Mutations in a minibinder against a Flavobacteriales heme oxygenase

The binder covered a mostly helical surface of heme oxygenase from Flavobacteriales, where exposed hydrophobic side chains and glycines lay among lysines, asparagines and histidines. The 70-residue minibinder rested both its first and second helices against this surface.

Target sequence: MMLSDYLKEKTAAYHSEIEEKLESNKLFNSTFTDKNYYKMLQVNHIFLKSYEDSIKQFLNEKDLENLALTKLDKLVLIERDLQELGLEEIKTQKQFELHNRAEAIGALYVIEGSMLGGNVIAKTLKKYPFLENKSFNYFGHYGENLGHIWKTFIAYINQEFTTEEEKQLVFEGTRKAYEDLIAFA

Starting binder sequence: QPPSSDAARALAEAIARIARQLYDWYFDWLSSDDDDNDDEARRMQKLFERLIEELIELAEELLEELERQQ

Co-folded model of the target and the binder:
Amino acid sequence: MMLSDYLKEKTAAYHSEIEEKLESNKLFNSTFTDKNYYKMLQVNHIFLKSYEDSIKQFLNEKDLENLALTKLDKLVLIERDLQELGLEEIKTQKQFELHNRAEAIGALYVIEGSMLGGNVIAKTLKKYPFLENKSFNYFGHYGENLGHIWKTFIAYINQEFTTEEEKQLVFEGTRKAYEDLIAFA
Amino acid sequence: QPPSSDAARALAEAIARIARQLYDWYFDWLSSDDDDNDDEARRMQKLFERLIEELIELAEELLEELERQQ
């Protein structure tokens, strides 16, 4: 079983739980509210603030070279969106620890996976009156390259983490990241 | 006779479920290890995103039209 198949299987319940807590299904029937969007942004913001620098600390030169298309500094984008909306940061008391490269890749999987709906989110929400003339710097920032960037990321991690022990270490990072994301929601 | 507000809401919810199903299939396509070139991947991405958007809009338009008639 490839790492990406393993992660998708092992995280399906976490993914369902975060979608329920953020009420993401409301995007598909146009009942998603300003409060839902603000919470989605605030939760993603504190998540990035908690994980982004730690992830970059553990990535090696091969990772940085092969993942050059993956934007590792998304925090500035979401902070611009929060500032434009006048939203305050959610505070957290938790210290977040990644211990190695495998866990860092696992947490990055959660960040990059959360972007897969980004174009749909941005395009749907731009039509809402409370978001008229807002910039949407965070969601949709990959644009037409979203699929290529994600497939490049998936192909690389499947190549790099092949043993059961390696895949389990990556999953530990993914699990920690999802558990914290759910806790922030 | 026009459908009841409950029937129209049920129809709009069915359309929204179809849009969600397309989104799930899009996610599965993105997760595949297929040997797509960049142009094909961009074309497929654009197609999925457009279809999902159009279904969401259809559901919204149906509900708005029903509310104007009520």

Nothing here was measured: the structures were predicted, and every statement about binding was inferred from them. Each mutant was made from, and compared with, the best design at that point, called the parent.

1. D28E lengthened an acidic side chain on the binder's first helix that formed a salt bridge with target K8. Predicted binding was about the same, and the starting design remained the parent. The glutamate paired with K8 as the aspartate had, which suggested that the flexible lysine could accommodate either length.

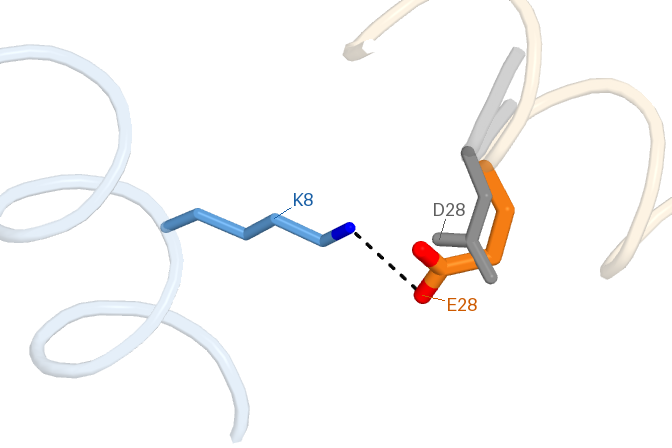
Binder mutation D28E beside target K8, with the old side chain in gray, the new one in orange and the target in blue. Each close-up shows one of several predicted models, with close polar atoms joined by dashes; only those that persist from model to model count as bonds in the text.

2. E49Y put an aromatic ring on the second helix, replacing a glutamate that lay against target N119 and hydrogen bonded to it. The mutation was expected to leave affinity essentially unchanged and was not kept. The tyrosine lost the hydrogen bond but rested on target N119 and V120, while the binder's contacts with target W150 and K151 rearranged. The added packing may have offset the missing polar contact.

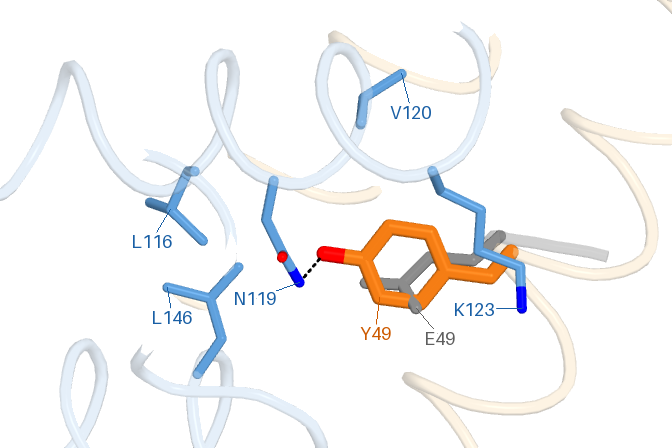
Binder mutation E49Y with target L116, N119, V120, K123 and L146.

3. R20K exchanged one basic residue for another on the first helix, where the arginine formed a salt bridge with target E19 and leaned on target F28. No appreciable change in binding was predicted, so the arginine stayed. The lysine touched target N25 and F28 but no longer paired with E19. That salt bridge appeared dispensable, at least while the side chain still covered the neighboring surface.

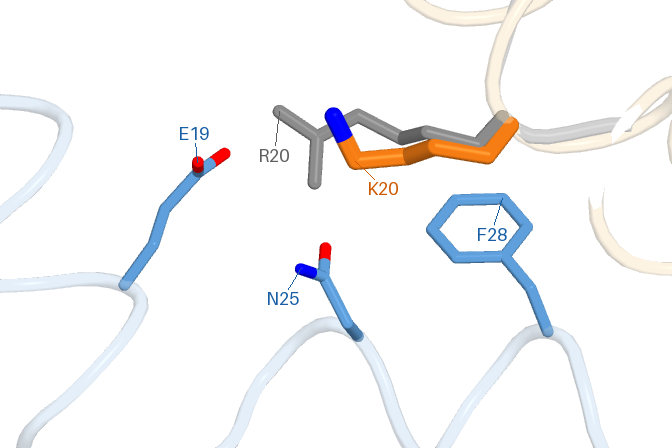
Binder mutation R20K with target E19, N25 and F28.

4. Q45N and E60N were made together on the second helix. Binder Q45 had hydrogen bonded to the backbone of target G143 and G147 and touched target E144 and L146, while binder E60 had rested against target S30. Predicted binding was far weaker, and both mutations were dropped. The mutant could not be placed reliably on the target, so its contacts were unknown. Asparagine, one carbon shorter than glutamine, may have failed to reach the target backbone from position 45, but neither mutation was tested alone.

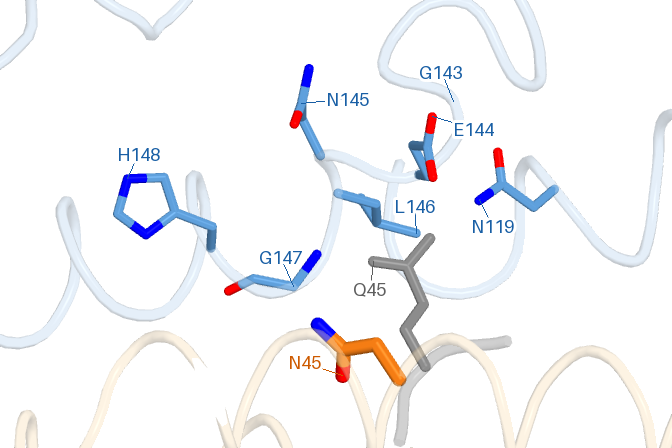
Binder mutation Q45N with target N119 and the stretch from G143 to H148.

5. D38Q replaced a second-helix aspartate that touched target H148 and hydrogen bonded to it. Expected affinity stayed level with the parent's, and the mutation was set aside. The glutamine remained against H148 without the hydrogen bond, so neither that bond nor the negative charge seemed essential.

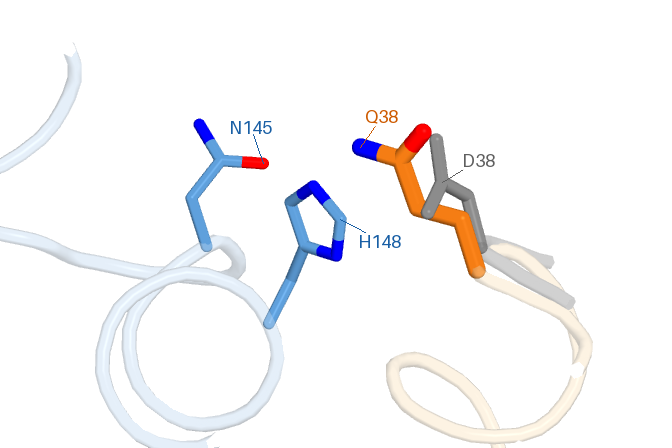
Binder mutation D38Q with target N145 and H148.

6. A41I enlarged a second-helix alanine that had no consistent contact with the target. This mutation was predicted to boost binding, and the mutant became the parent. The isoleucine reached target G147 and K151, and binder F27 picked up a contact with target H15. Glycine leaves the backbone exposed and lysine has a long hydrocarbon stem, so the branched hydrophobic side chain probably filled a space over them that alanine had left open.

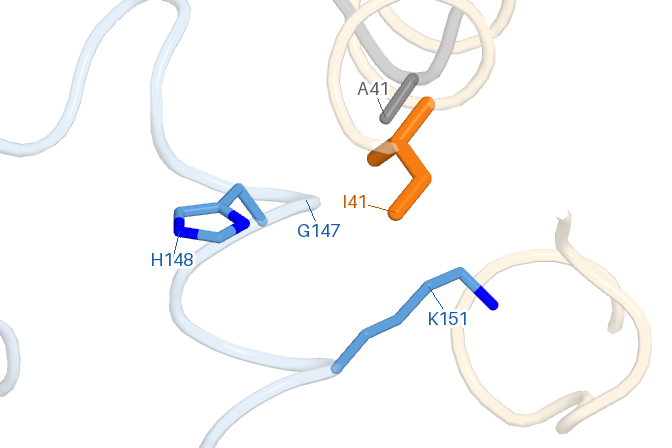
Binder mutation A41I with target G147, H148 and K151.

7. I41V trimmed one carbon from the new isoleucine, which sat against target G147 and K151. Predicted binding hardly moved, and the parent kept its isoleucine. Valine touched the same target residues, suggesting that a smaller branched side chain was enough. The contact between binder F27 and target H15 disappeared, which made it an unlikely explanation for the gain from A41I.

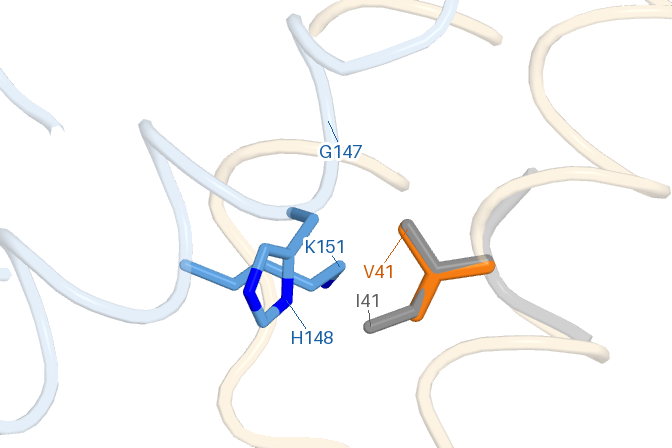
Binder mutation I41V with target G147, H148 and K151.

8. E49D shortened the glutamate that hydrogen bonded to target N119 while preserving its charge. The mutant was expected to bind about as well as the parent and was not carried forward. The aspartate left N119 and lay against target K123. Among other shifts, binder Y23 gained a hydrogen bond to the backbone of target G117, and binder W29 lost its hold on target K151. Position 49 seemed able to trade one partner for another along the same target helix.

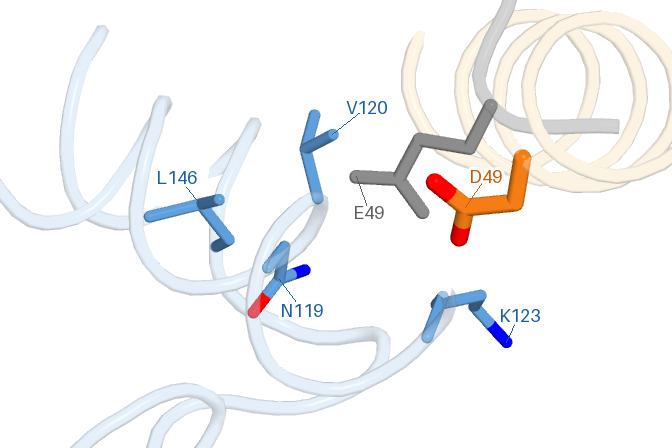
Binder mutation E49D with target N119, V120, K123 and L146.

9. E49A cut the same glutamate, the partner of target N119, back to a methyl group. This was expected to reduce affinity sharply, and the glutamate was retained. The alanine made no lasting contact with the target, and among several gains and losses elsewhere, binder Y23 came away from target V120. Since tyrosine and aspartate had both been tolerated, losing the charge or the hydrogen bond alone did not explain the drop. More likely, the position needed a side chain large enough to reach the target helix.

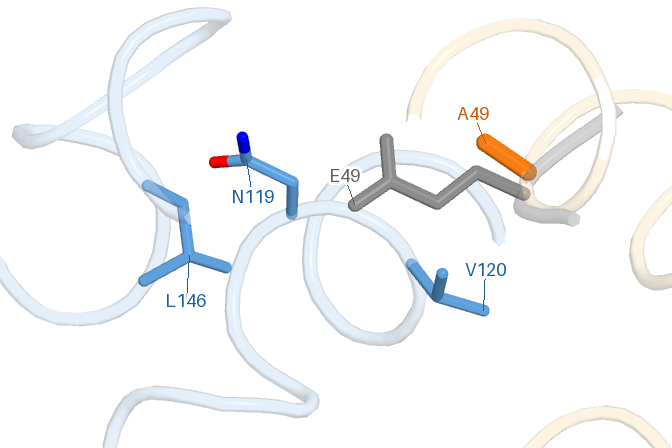
Binder mutation E49A with target N119, V120 and L146.

10. A19P placed proline in the first helix, at an alanine that only grazed target F28. The mutation was predicted to diminish binding and was discarded. The proline did settle against F28, but contacts shifted farther along the binder, where L30 left target L116 and met target G147, and W29 no longer leaned on target K151. Proline lacks the backbone amide hydrogen that a helix uses, so distortion probably outweighed the local gain.

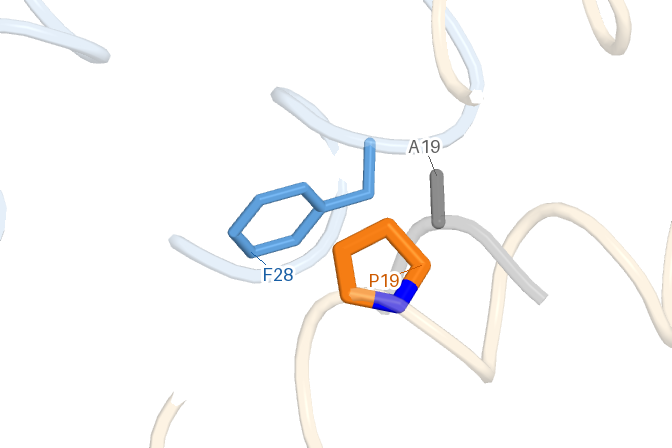
Binder mutation A19P with target F28.

11. E60F swapped the glutamate resting on target S30 for a large hydrophobic ring. Predicted affinity was comparable to that of the parent, which stayed in place. The phenylalanine also touched only S30, and binder F27 lost its contact with target H15. A small polar loop residue presumably offered the ring little surface to bury.

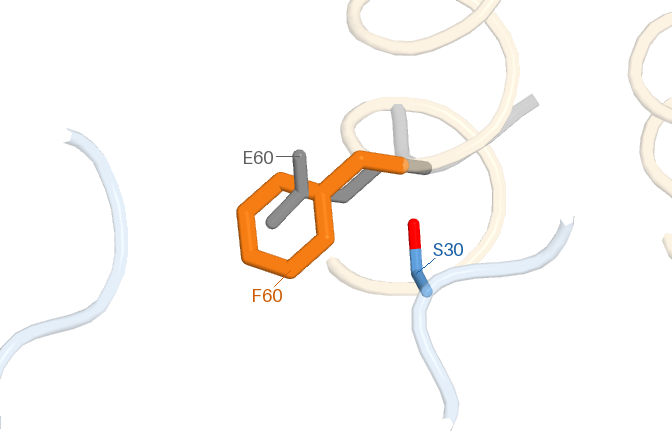
Binder mutation E60F with target S30.

12. E53Q neutralized a second-helix glutamate that lay along target K123 and formed a salt bridge with target K127. It made little difference to predicted binding and was not adopted. The glutamine stayed against K123 and hydrogen bonded to target T124, which may have compensated for the lost salt bridge.

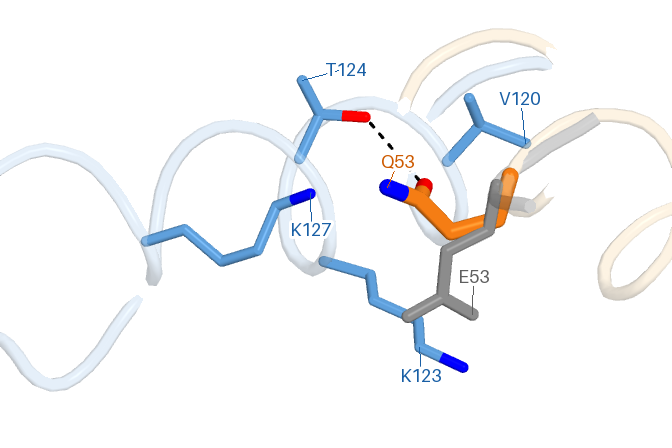
Binder mutation E53Q with target V120, K123, T124 and K127.

13. F27R introduced a long, charged side chain on the first helix, where phenylalanine had touched target H15, L116 and G117. Predicted binding was stronger, and this mutant, which also carried A41I, became the parent. The arginine stayed against H15 and L116 and added a hydrogen bond to H15. Nearby, binder S31 left target K8 and hydrogen bonded to target W150. The arginine's stem probably preserved much of the packing, while its polar tip suited the histidine better than a phenyl ring had.

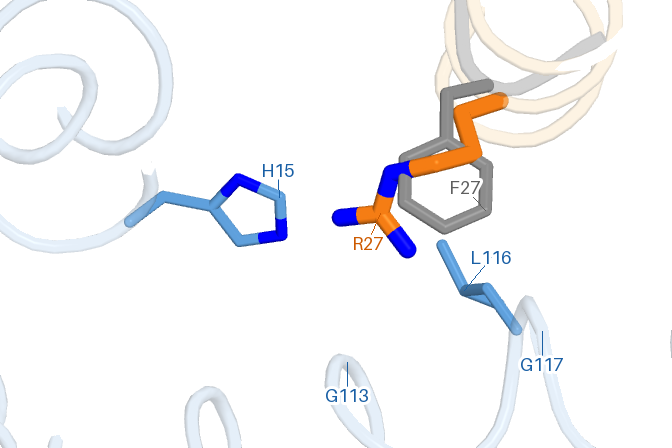
Binder mutation F27R with target H15, G113, L116 and G117.

14. A59V added bulk to a second-helix alanine that did not regularly touch the target. Affinity was expected to be much the same, so the parent was unchanged. The valine reached target N29, but a small hydrophobic contact with a polar side chain apparently added little.

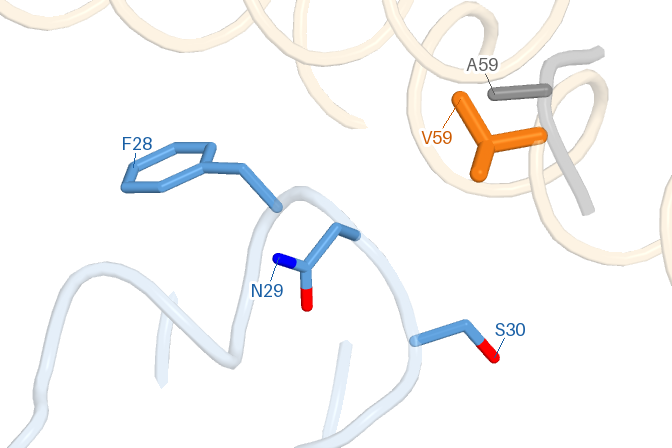
Binder mutation A59V with target F28, N29 and S30.

15. S31F was combined with A59V. Binder S31, at the end of the first helix, had hydrogen bonded to target W150, while binder A59 had no stable partner. The pair was expected to enhance affinity, and both mutations were kept. The phenylalanine nestled among target K8, Y109, L116 and W150, and the valine again met target N29. Binder L30 also gained packing against W150, while binder R42 lost a hydrogen bond to the backbone of target E144. Because A59V alone had been neutral in the same parent, the gain most likely came from the ring filling a largely hydrophobic recess that serine was too small to occupy.

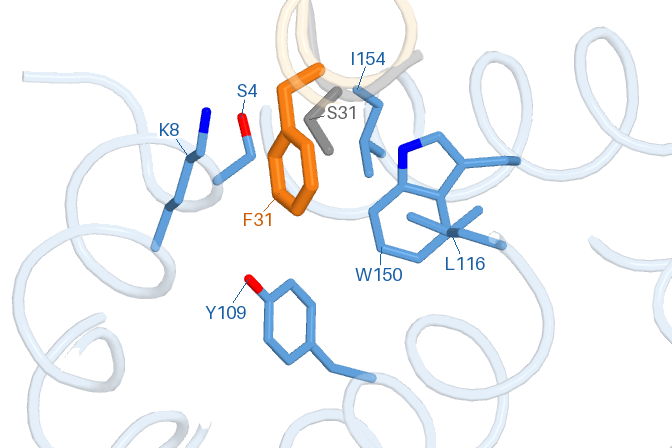
Binder mutation S31F with target S4, K8, Y109, L116, W150 and I154.

The best design overall carried F27R, S31F, A41I and A59V. Its predicted binding was far stronger than that of the starting design, and its interface was modelled with confidence.

Final binder sequence: QPPSSDAARALAEAIARIARQLYDWYRDWLFSDDDDNDDEIRRMQKLFERLIEELIELVEELLEELERQQ

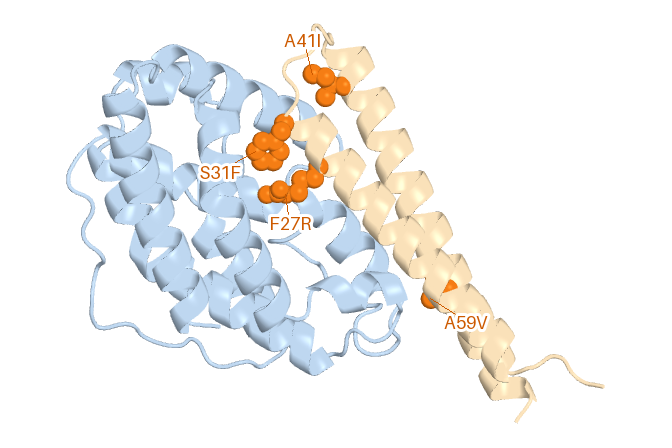
The whole final complex, with the target in pale blue, the binder in pale orange and the side chains that differ from the start as orange spheres.

Taken together, the predictions favored a binder that filled the open spaces beside its existing contacts. On the first helix, that meant an aromatic ring at position 31 against target Y109, L116 and W150, supported by binder L30. Arginine was preferred to phenylalanine at position 27, beside target H15, although its hydrogen bond did not persist in the final model. On the second helix, position 41 favored a branched hydrophobic residue, isoleucine or valine, over target G147 and K151. Position 49 needed to reach the target helix bearing N119, V120 and K123, which glutamate, aspartate and tyrosine all did.

Around these positions, binder Y23 and I56 covered target F28, binder I52 covered target V120, and the end of the first helix hydrogen bonded to target W150 and K151, though none of these contacts was probed in isolation. Acidic binder residues at 28, 53 and 57 faced target lysines, and binder Q45 held the target backbone at G143 and G147. The single substitutions tried at binder positions 20, 28, 38, 53, 59 and 60 made little predicted difference. The predictions argued against shrinking position 49 to alanine, placing proline in the first helix at position 19, and making Q45N and E60N together.